# A nanobody against the putative acetyltransferase YuaI

The target was YuaI, a putative N-acetyltransferase from Pseudomonadota. Its site combined a helical wall, a charged loop, and strands bearing aromatic and acidic side chains.

Target sequence: MALLAVSYFSLVSYKTLAIMQIAHAAPEDARAVAEIHVDAWRSAYSRILPADYLASLSIGKREEMWKNIIEAGQTELLLAKDGGTVLGWVSFGACRDKDAPPSQAELWAIYVAPNNWFKGVGRQLWLRARELLSQQGYSTCSLWVFAENEPAIRFYKANGFEADTLPPEEFELGGRQLQELRYVCRIDTQSSELLDL

Starting nanobody: EVQLVESGGGVVQPGGSLRLSCAASGNTLSKSLMYWYRQAAGIERELIASIRSAGSTYYVDSVKGRFTISRDNSENTMYLQMNSLRAEDTGLYYCTAPNPEFGVSTFIEAGYWGQGTLVTVSS

Predicted structure:
């Protein structure tokens, strides 16, 4: 599941976009990744998930998980940095859905620290991930998003993702029955369409 | 906290059958995407079967036609019926489900995992 600060398309000030560097994560970045992960969930899902469930999220458990994933090389994980400060991150790789062709990638997760929403961070992370995935030979990219996460869905649609025909996946979190929807976009198309804008 | 507990493993002869169960507690997983993995000694865990929320199933080629994944939503339990067992099916069998905090099927280590049930196929 991926969360993105959709508002950066509506509220982004180009004057606030400092020089942002995008780099692969190292194991020592796992803490920052975990902190952003938990902070983004608490902010973005406050109206979707119970407050006591969100309060129970463990940064330490996420840090351990992310360190192991980074060390194992299981995914590509990119950070957006301003100096030494991590603003957000994106994780992506080959699609793990069993009905997916080999040419389909997956956006595994994308999160921006809530205090850095509305600054274009999510879009820049996605554009770099899309570029790398295209260079790696993928032609499409899929993702899963909570059905109730309207801001993220609007962001994905603005970036070329469309709802898939696959039925929703259902699950329970914090006593709530939730659904995730799959969205798919083409990424083998050159960015000439963006240049026309 | 979500817990998955596998059972039904044992020792069988080649050609035999076993039915594994995966009972969930601490959460309702009755319509969740769920998986069976197995691990032979010295080998990394491998996906063998899955069942989606809508009920569609997937099997890797090595078990297709011999294994059947199913579930009973009223008992919050998933099953793996294993027929025509072979020596190469020997291993520790795990059930798992995605943890939605990390996306559907996104990170196998971040999902909910059982402790496994051992299946030994030997003559």
């Amino acid at each position: 599941m991926a969360l993105l600060a959709v508002s950066y398309f509506s509220l982004v000030s180009y004057k606030t976009l400092a020089i942002m560097q995008i780099a692969h994560a190292a194991p020592e970045d796992a803490r920052a990744v975990a902190e952003i992960h938990v902070d983004a969930w608490r902010s973005a899902y406050s109206r979707i998930l119970p407050a006591d469930y969100l309060a129970s999220l463990s940064i330490g458990k996420r840090e351990e998980m992310w360190k192991n994933i980074i060390e194992a090389g299981q995914t590509e994980l990119l950070l957006a940095k301003d100096g030494g400060t991590v603003l957000g991150w994106v994780s992506f790789g080959a699609c793990r859905d069993k009905d997916a062709p080999p040419s389909q990638a997956e956006l595994w997760a994308i999160y921006v620290a809530p205090n850095n929403w509305f600054k274009g961070v999510g879009r820049q992370l996605w554009l770099r991930a899309r570029e790398l995935l295209s260079q790696q030979g993928y032609s499409t990219c899929s993702l899963w998003v909570f059905a109730e996460n309207e801001p993220a869905i609007r962001f994905y649609k603005a970036n070329g993702f469309e709802a898939d025909t696959l039925p929703p996946e259902e699950f329970e979190l914090g006593g709530r029955q939730l659904q995730e929807l799959r969205y798919v976009c083409r990424i083998d198309t050159q960015s000439s369409e963006l240049l026309d804008l | 906290e979500v817990q998955l507990v596998e059972s039904g493993g044992g020792v069988v002869q080649p050609g035999g059958s076993l039915r594994l169960s995966c009972a969930a507690s601490g959460n309702t997983l009755s319509k969740s995407l769920m998986y069976w993995y197995r691990q032979a000694a010295g080998i990394e865990r491998e996906l063998i079967a899955s069942i989606r929320s809508a009920g569609s199933t997937y099997y890797v080629d090595s078990v297709k036609g011999r294994f059947t994944i199913s579930r009973d939503n009223s008992e919050n339990t998933m099953y793996l019926q294993m027929n025509s067992l072979r020596a190469e099916d020997t291993g520790l069998y795990y059930c798992t489900a995605p943890n939605p905090e990390f996306g559907v099927s996104t990170f196998i280590e971040a999902g909910y995992w059982g402790q496994g049930t051992l299946v030994t196929v030997s003559s």

Numbering runs sequentially along each chain and follows no antibody scheme. All structures and binding effects here were computed, not measured at the bench. Each trial made one or more swaps in the parent, the best nanobody up to that point.

## CDR3 and CDR1

Trial 1 examined S105P in CDR3, and the result was a predicted gain in binding over the parent. The serine had made a backbone hydrogen bond to target R96, whereas the proline rested against target D97 and E106. Proline restricts the backbone, so it may have steadied the loop as well as adding contact. The swap was carried forward.

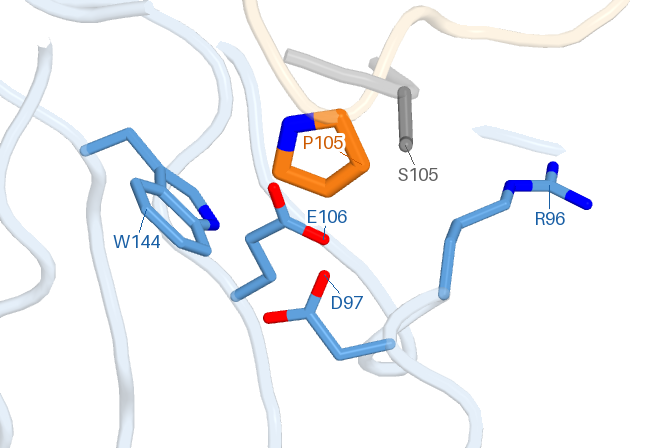
S105P beside target R96, D97, E106 and W144, with the old side chain gray, the new one orange and target residues blue. Only one of the repeated predictions is pictured each time, with dashes for its possible hydrogen bonds; a bond that most other predictions lack is treated as absent in the text.

Carrying F107R, the binder in trial 2 was predicted to be far weaker than the parent. This CDR3 phenylalanine had lain against target I69, T75, R96 and W108, and the variant could not be placed reliably. Arginine probably suited neither the nonpolar part of that patch nor the positive charge of R96.

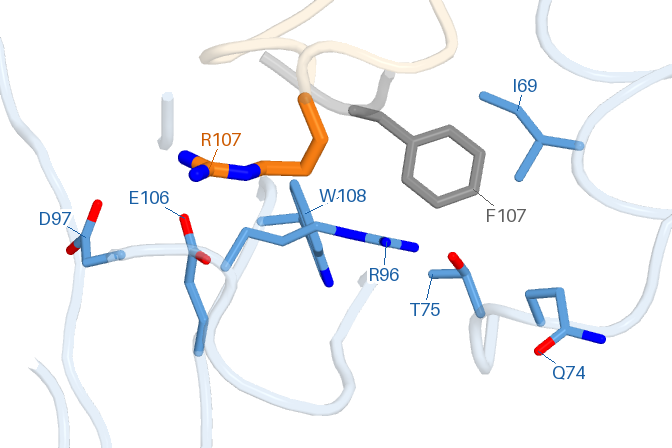
F107R laid onto the parent's pose, near target I69, T75, R96 and W108.

The binder bearing K31S, F102L and G103Q in trial 3 was modelled as engaging the target far less tightly than the parent. In CDR1, K31 had formed a salt bridge with target E170. In CDR3, F102 had leaned on target R62 and M65, while G103 had no lasting contact. No dependable complex emerged, and this trial could not divide the blame among the swaps.

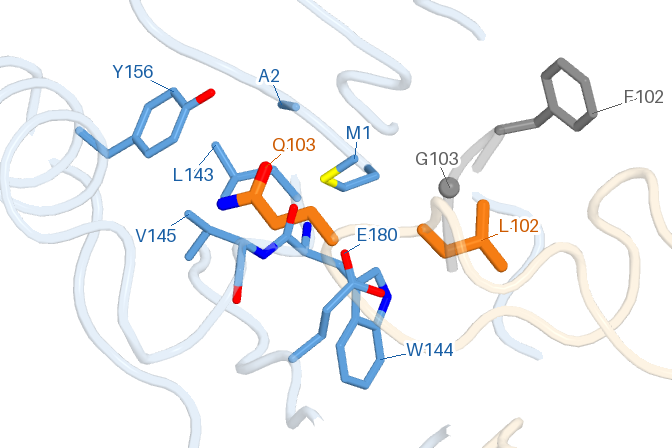
G103Q and F102L laid onto the parent's pose, with target L143, W144, V145 and E180.

In trial 4, the L33K form was expected to grip about as tightly as the parent. The CDR1 leucine had only grazed target E169. Lysine made fuller contact, though no salt bridge, and binder T28 lost its hydrogen bond to target E172. These changes may have cancelled or simply mattered little, and leucine stayed.

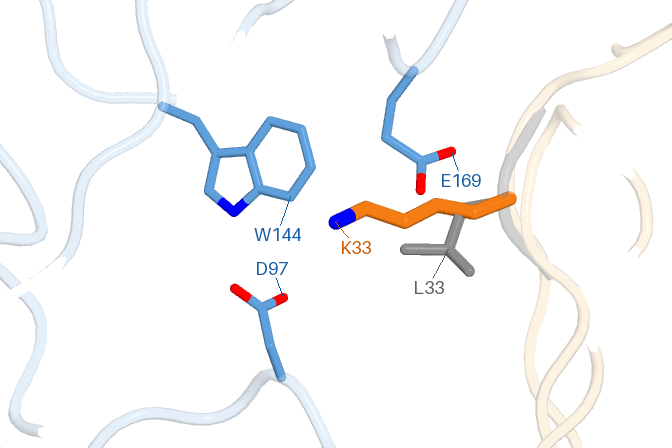
L33K with target D97, W144 and E169.

For predicted binding, the combination of L33R, E101Y and G103T in trial 5 was strongly detrimental. Binder L33 and G103 had offered little direct contact, but E101 in CDR3 had held the helical wall through a hydrogen bond to target Y53 and a salt bridge to target R62. Tyrosine cannot supply that charge, although with three swaps and no trustworthy pose the cause remained open.

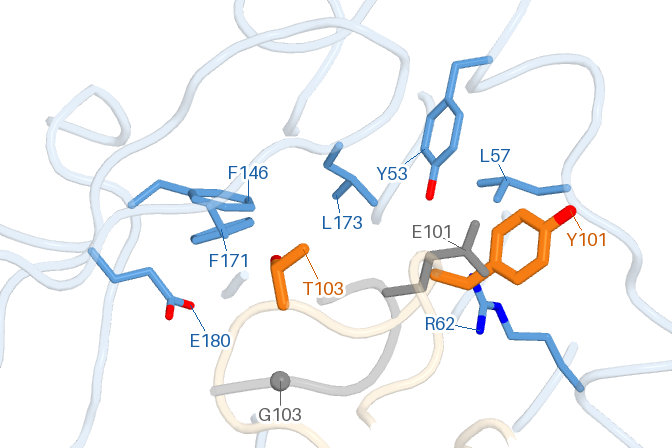
E101Y and G103T with target Y53, L57, R62, F146 and F171.

## CDR2 and the middle of CDR3

Trial 6 tested Y58L in CDR2, and computed binding came out roughly level with the parent. The tyrosine had lain against K98 in the target's charged loop. Leucine touched both K98 and its neighbour D99, while the bond from binder T28 to target E172 again disappeared. The aromatic ring seemed dispensable, but the swap was not kept.

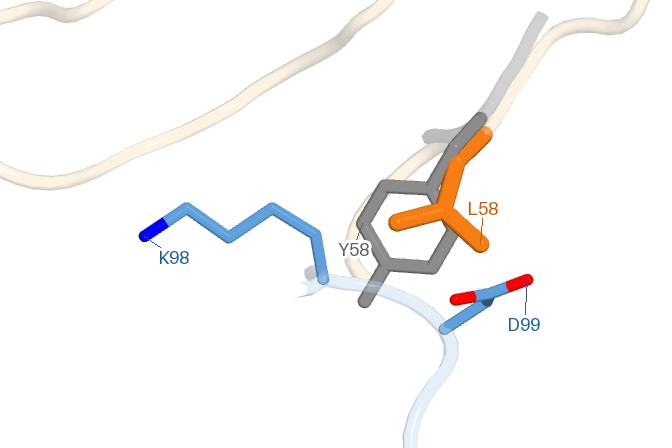
Y58L beside target K98 and D99.

With R52Y, P105S and I108D, the binder in trial 7 was predicted to be much weaker than the parent. R52 in CDR2 had formed salt bridges with target D99 and E169, which tyrosine cannot do. P105S undid the earlier gain, and binder I108 had merely brushed target R96. The variant found no convincing placement. Losing the arginine's charge was a plausible contributor, but was not tested alone.

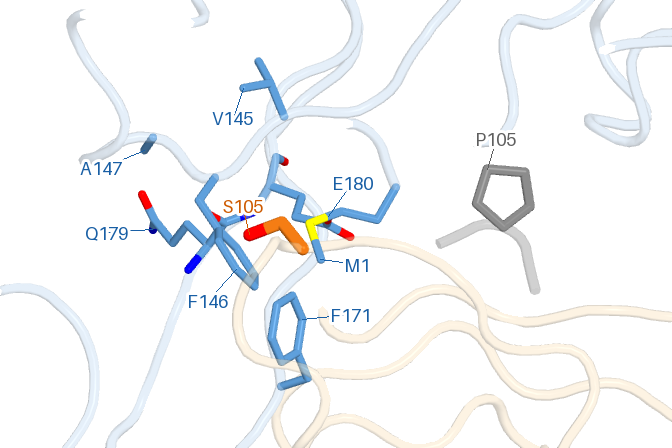
P105S laid onto the parent's pose, with target F146, F171 and E180.

The binder bearing P105W in trial 8 engaged the target less tightly than the parent in the model. Tryptophan traded the proline's contacts with target D97 and E106 for target F171 and E180, hydrogen bonding to the latter, and binder T106 gained contact with target R96. The contacts alone did not explain the loss, but proline outranking both serine and tryptophan suggested that backbone shape mattered here.

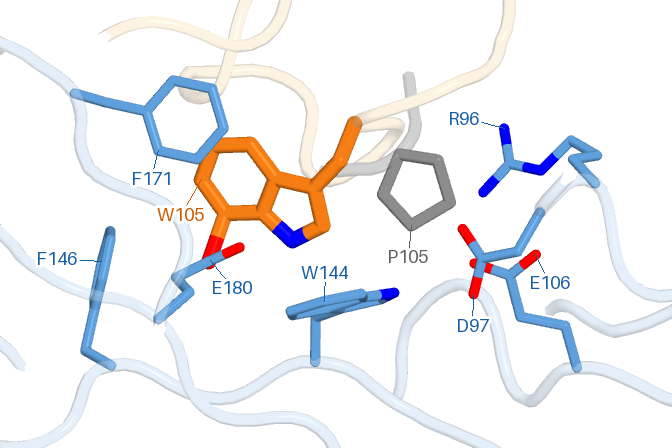
P105W with target R96, D97, E106, F171 and E180.

In trial 9, the G103S form was predicted to grip far less tightly than the parent. The glycine had no persistent target partner, yet even this small side chain left the binder without a reliable pose. CDR3 may need a turn or a close fit that only glycine permits. That would also fit trials 3 and 5, where losing G103 could have been enough by itself.

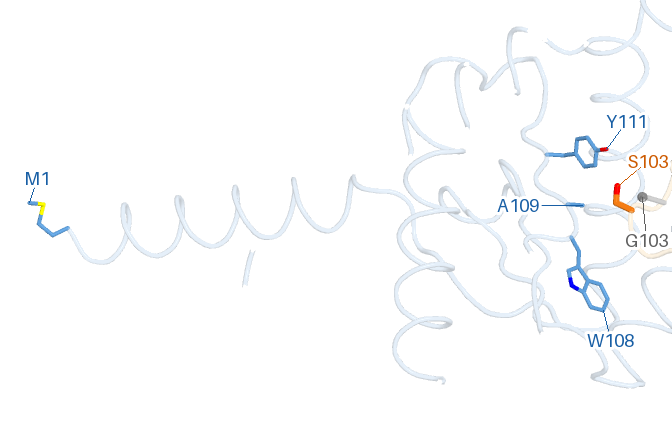
G103S with target M1, W108, A109 and Y111.

For computed binding, S50R in trial 10 was beneficial. The CDR2 serine had made no sustained contact, whereas the longer, positive arginine reached target D99 in a salt bridge. Binder R52 gained a bridge to target D97 and binder Y58 came against target D99, although binder T28 lost its bond to target E172. The loop's two aspartates apparently accommodated a second arginine well, and this variant became the parent.

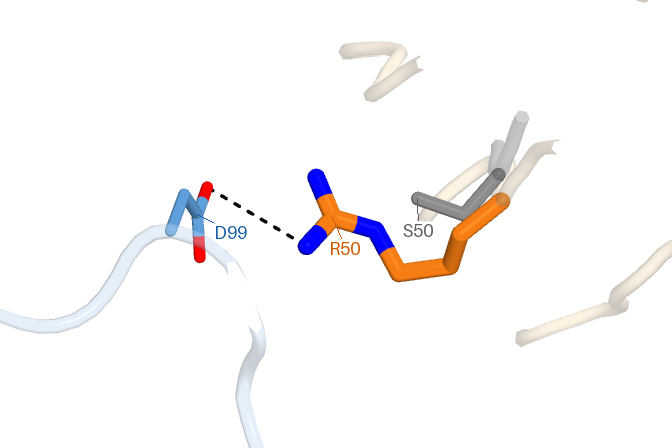
S50R beside target D99.

Trial 11 examined T106E in CDR3, and the result was a large predicted loss relative to the parent. The threonine had only skimmed target R96, and the variant had no well-defined pose. So light a contact hardly explained the loss. The new carboxylate may instead have been crowded, or repelled by the target's own E106 nearby.

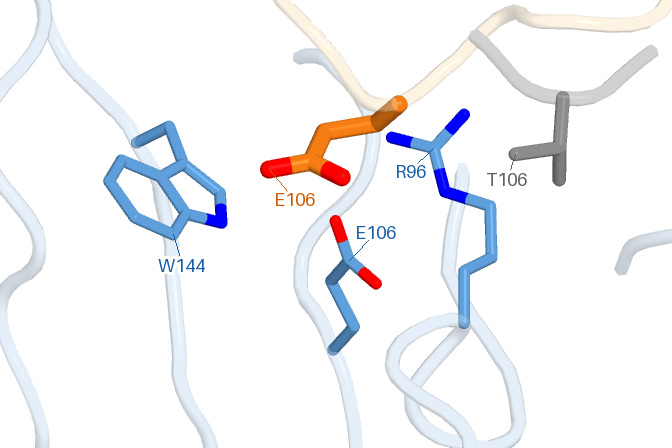
T106E laid onto the parent's pose, near target R96, E106 and W144.

## The target's strands and helical wall

Carrying S32R, V104P and E109D, the binder in trial 12 was predicted to be far stronger than the parent. In CDR3, V104 had touched target F171, whereas the proline lay against target W144. In CDR1, S32 had grazed target E170, and arginine spread this faint contact to F171 and E172. Binder E109 had brushed target Q74, while aspartate had no regular partner.

Elsewhere, binder F102 gained target K61, binder T106 settled against target R96 and hydrogen bonded to target E106, and binder A110 left target M65. A second proline may have reseated CDR3, but no variant separated the swaps. All three were carried forward.

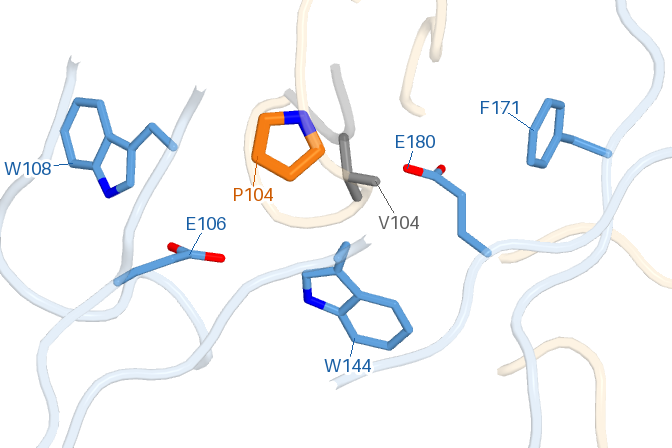
V104P with target E106, W108, W144, F171 and E180.

The binder bearing S53T in trial 13 was expected to engage the target about as tightly as the parent. At this CDR2 position both residues hydrogen bonded to target E169 and to the backbone of target E170, consistent with their shared hydroxyl. Binder K31 lost its contact with E170 at no evident cost. Serine stayed.

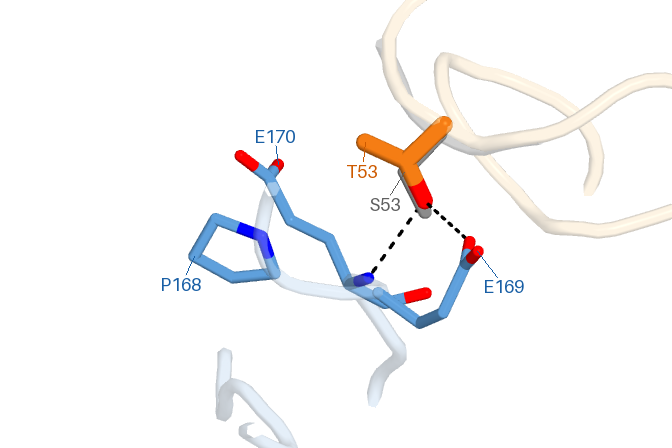
S53T beside target P168, E169 and E170.

In trial 14, the E101M form was modelled as gripping far less tightly than the parent. The glutamate had hydrogen bonded to target Y53, touched target L57 and paired with the charge of target R62. Methionine still touched R62 and made a backbone hydrogen bond to target H37, but the pose shifted. Binder K31, F102 and P105 lost contact with target E170, K61 and W144, respectively. The carboxylate had probably helped fix the binder's orientation.

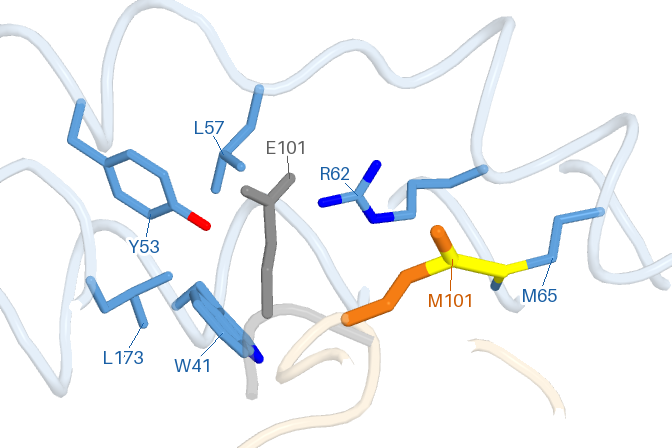
E101M with target Y53, L57, R62 and M65.

For predicted binding, R52K, F102M and F107A together were very detrimental in trial 15. Binder R52 had bridged target D97 and E169, binder F102 had covered target K61, R62 and M65, and binder F107 had rested on target R96. The variant could not be positioned with any certainty. Lysine kept the charge but lacked arginine's broad hydrogen-bonding group, and two aromatic rings were also gone, so any of the swaps might have contributed.

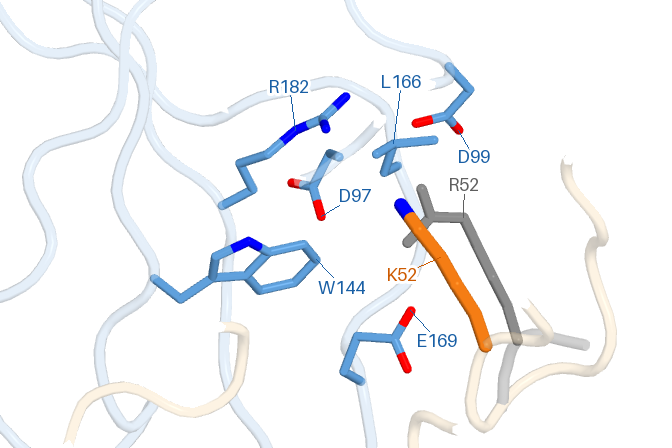
R52K with target D97, D99, L166, E169 and R182.

Trial 16 tested N27H in CDR1, and the predicted result was near parity with the parent. Histidine lay against target E172, which asparagine had scarcely reached. The added contact seemed to count for little, and the swap was not kept.

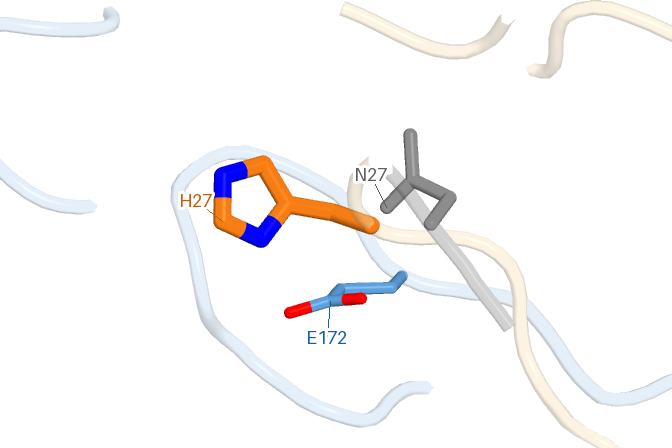
N27H beside target E172.

## The interface as a whole

The best design came from trial 12. It carried S32R, S50R, V104P, S105P and E109D, had a confidently modelled interface, and was predicted to bind far better than the start.

Final nanobody: EVQLVESGGGVVQPGGSLRLSCAASGNTLSKRLMYWYRQAAGIERELIARIRSAGSTYYVDSVKGRFTISRDNSENTMYLQMNSLRAEDTGLYYCTAPNPEFGPPTFIDAGYWGQGTLVTVSS

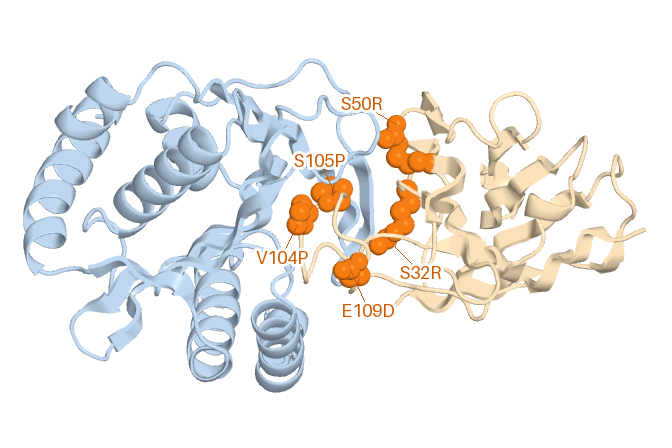
The final complex, with the target pale blue, the binder pale orange and side chains that differ from the start as orange spheres.

The predictions favored a CDR3 with glutamate at 101 facing target Y53 and R62, glycine at 103, and prolines at 104 and 105 against target W144, though P104 was tested only alongside other swaps. They also supported keeping phenylalanine at binder 107 and, less certainly, at 102, which was never changed alone. In CDR2 they favored arginine at 50 for target D97 and D99, probably arginine at 52 for target D97 and E169, and either serine or threonine at 53 for target E169 and E170.

Binder positions 27, 33 and 58 tolerated their single swaps without predicted benefit. The changes the predictions disfavored lay mainly in CDR3: removing the carboxylate at 101, adding a side chain at 103, or placing tryptophan at 105, glutamate at 106 or arginine at 107.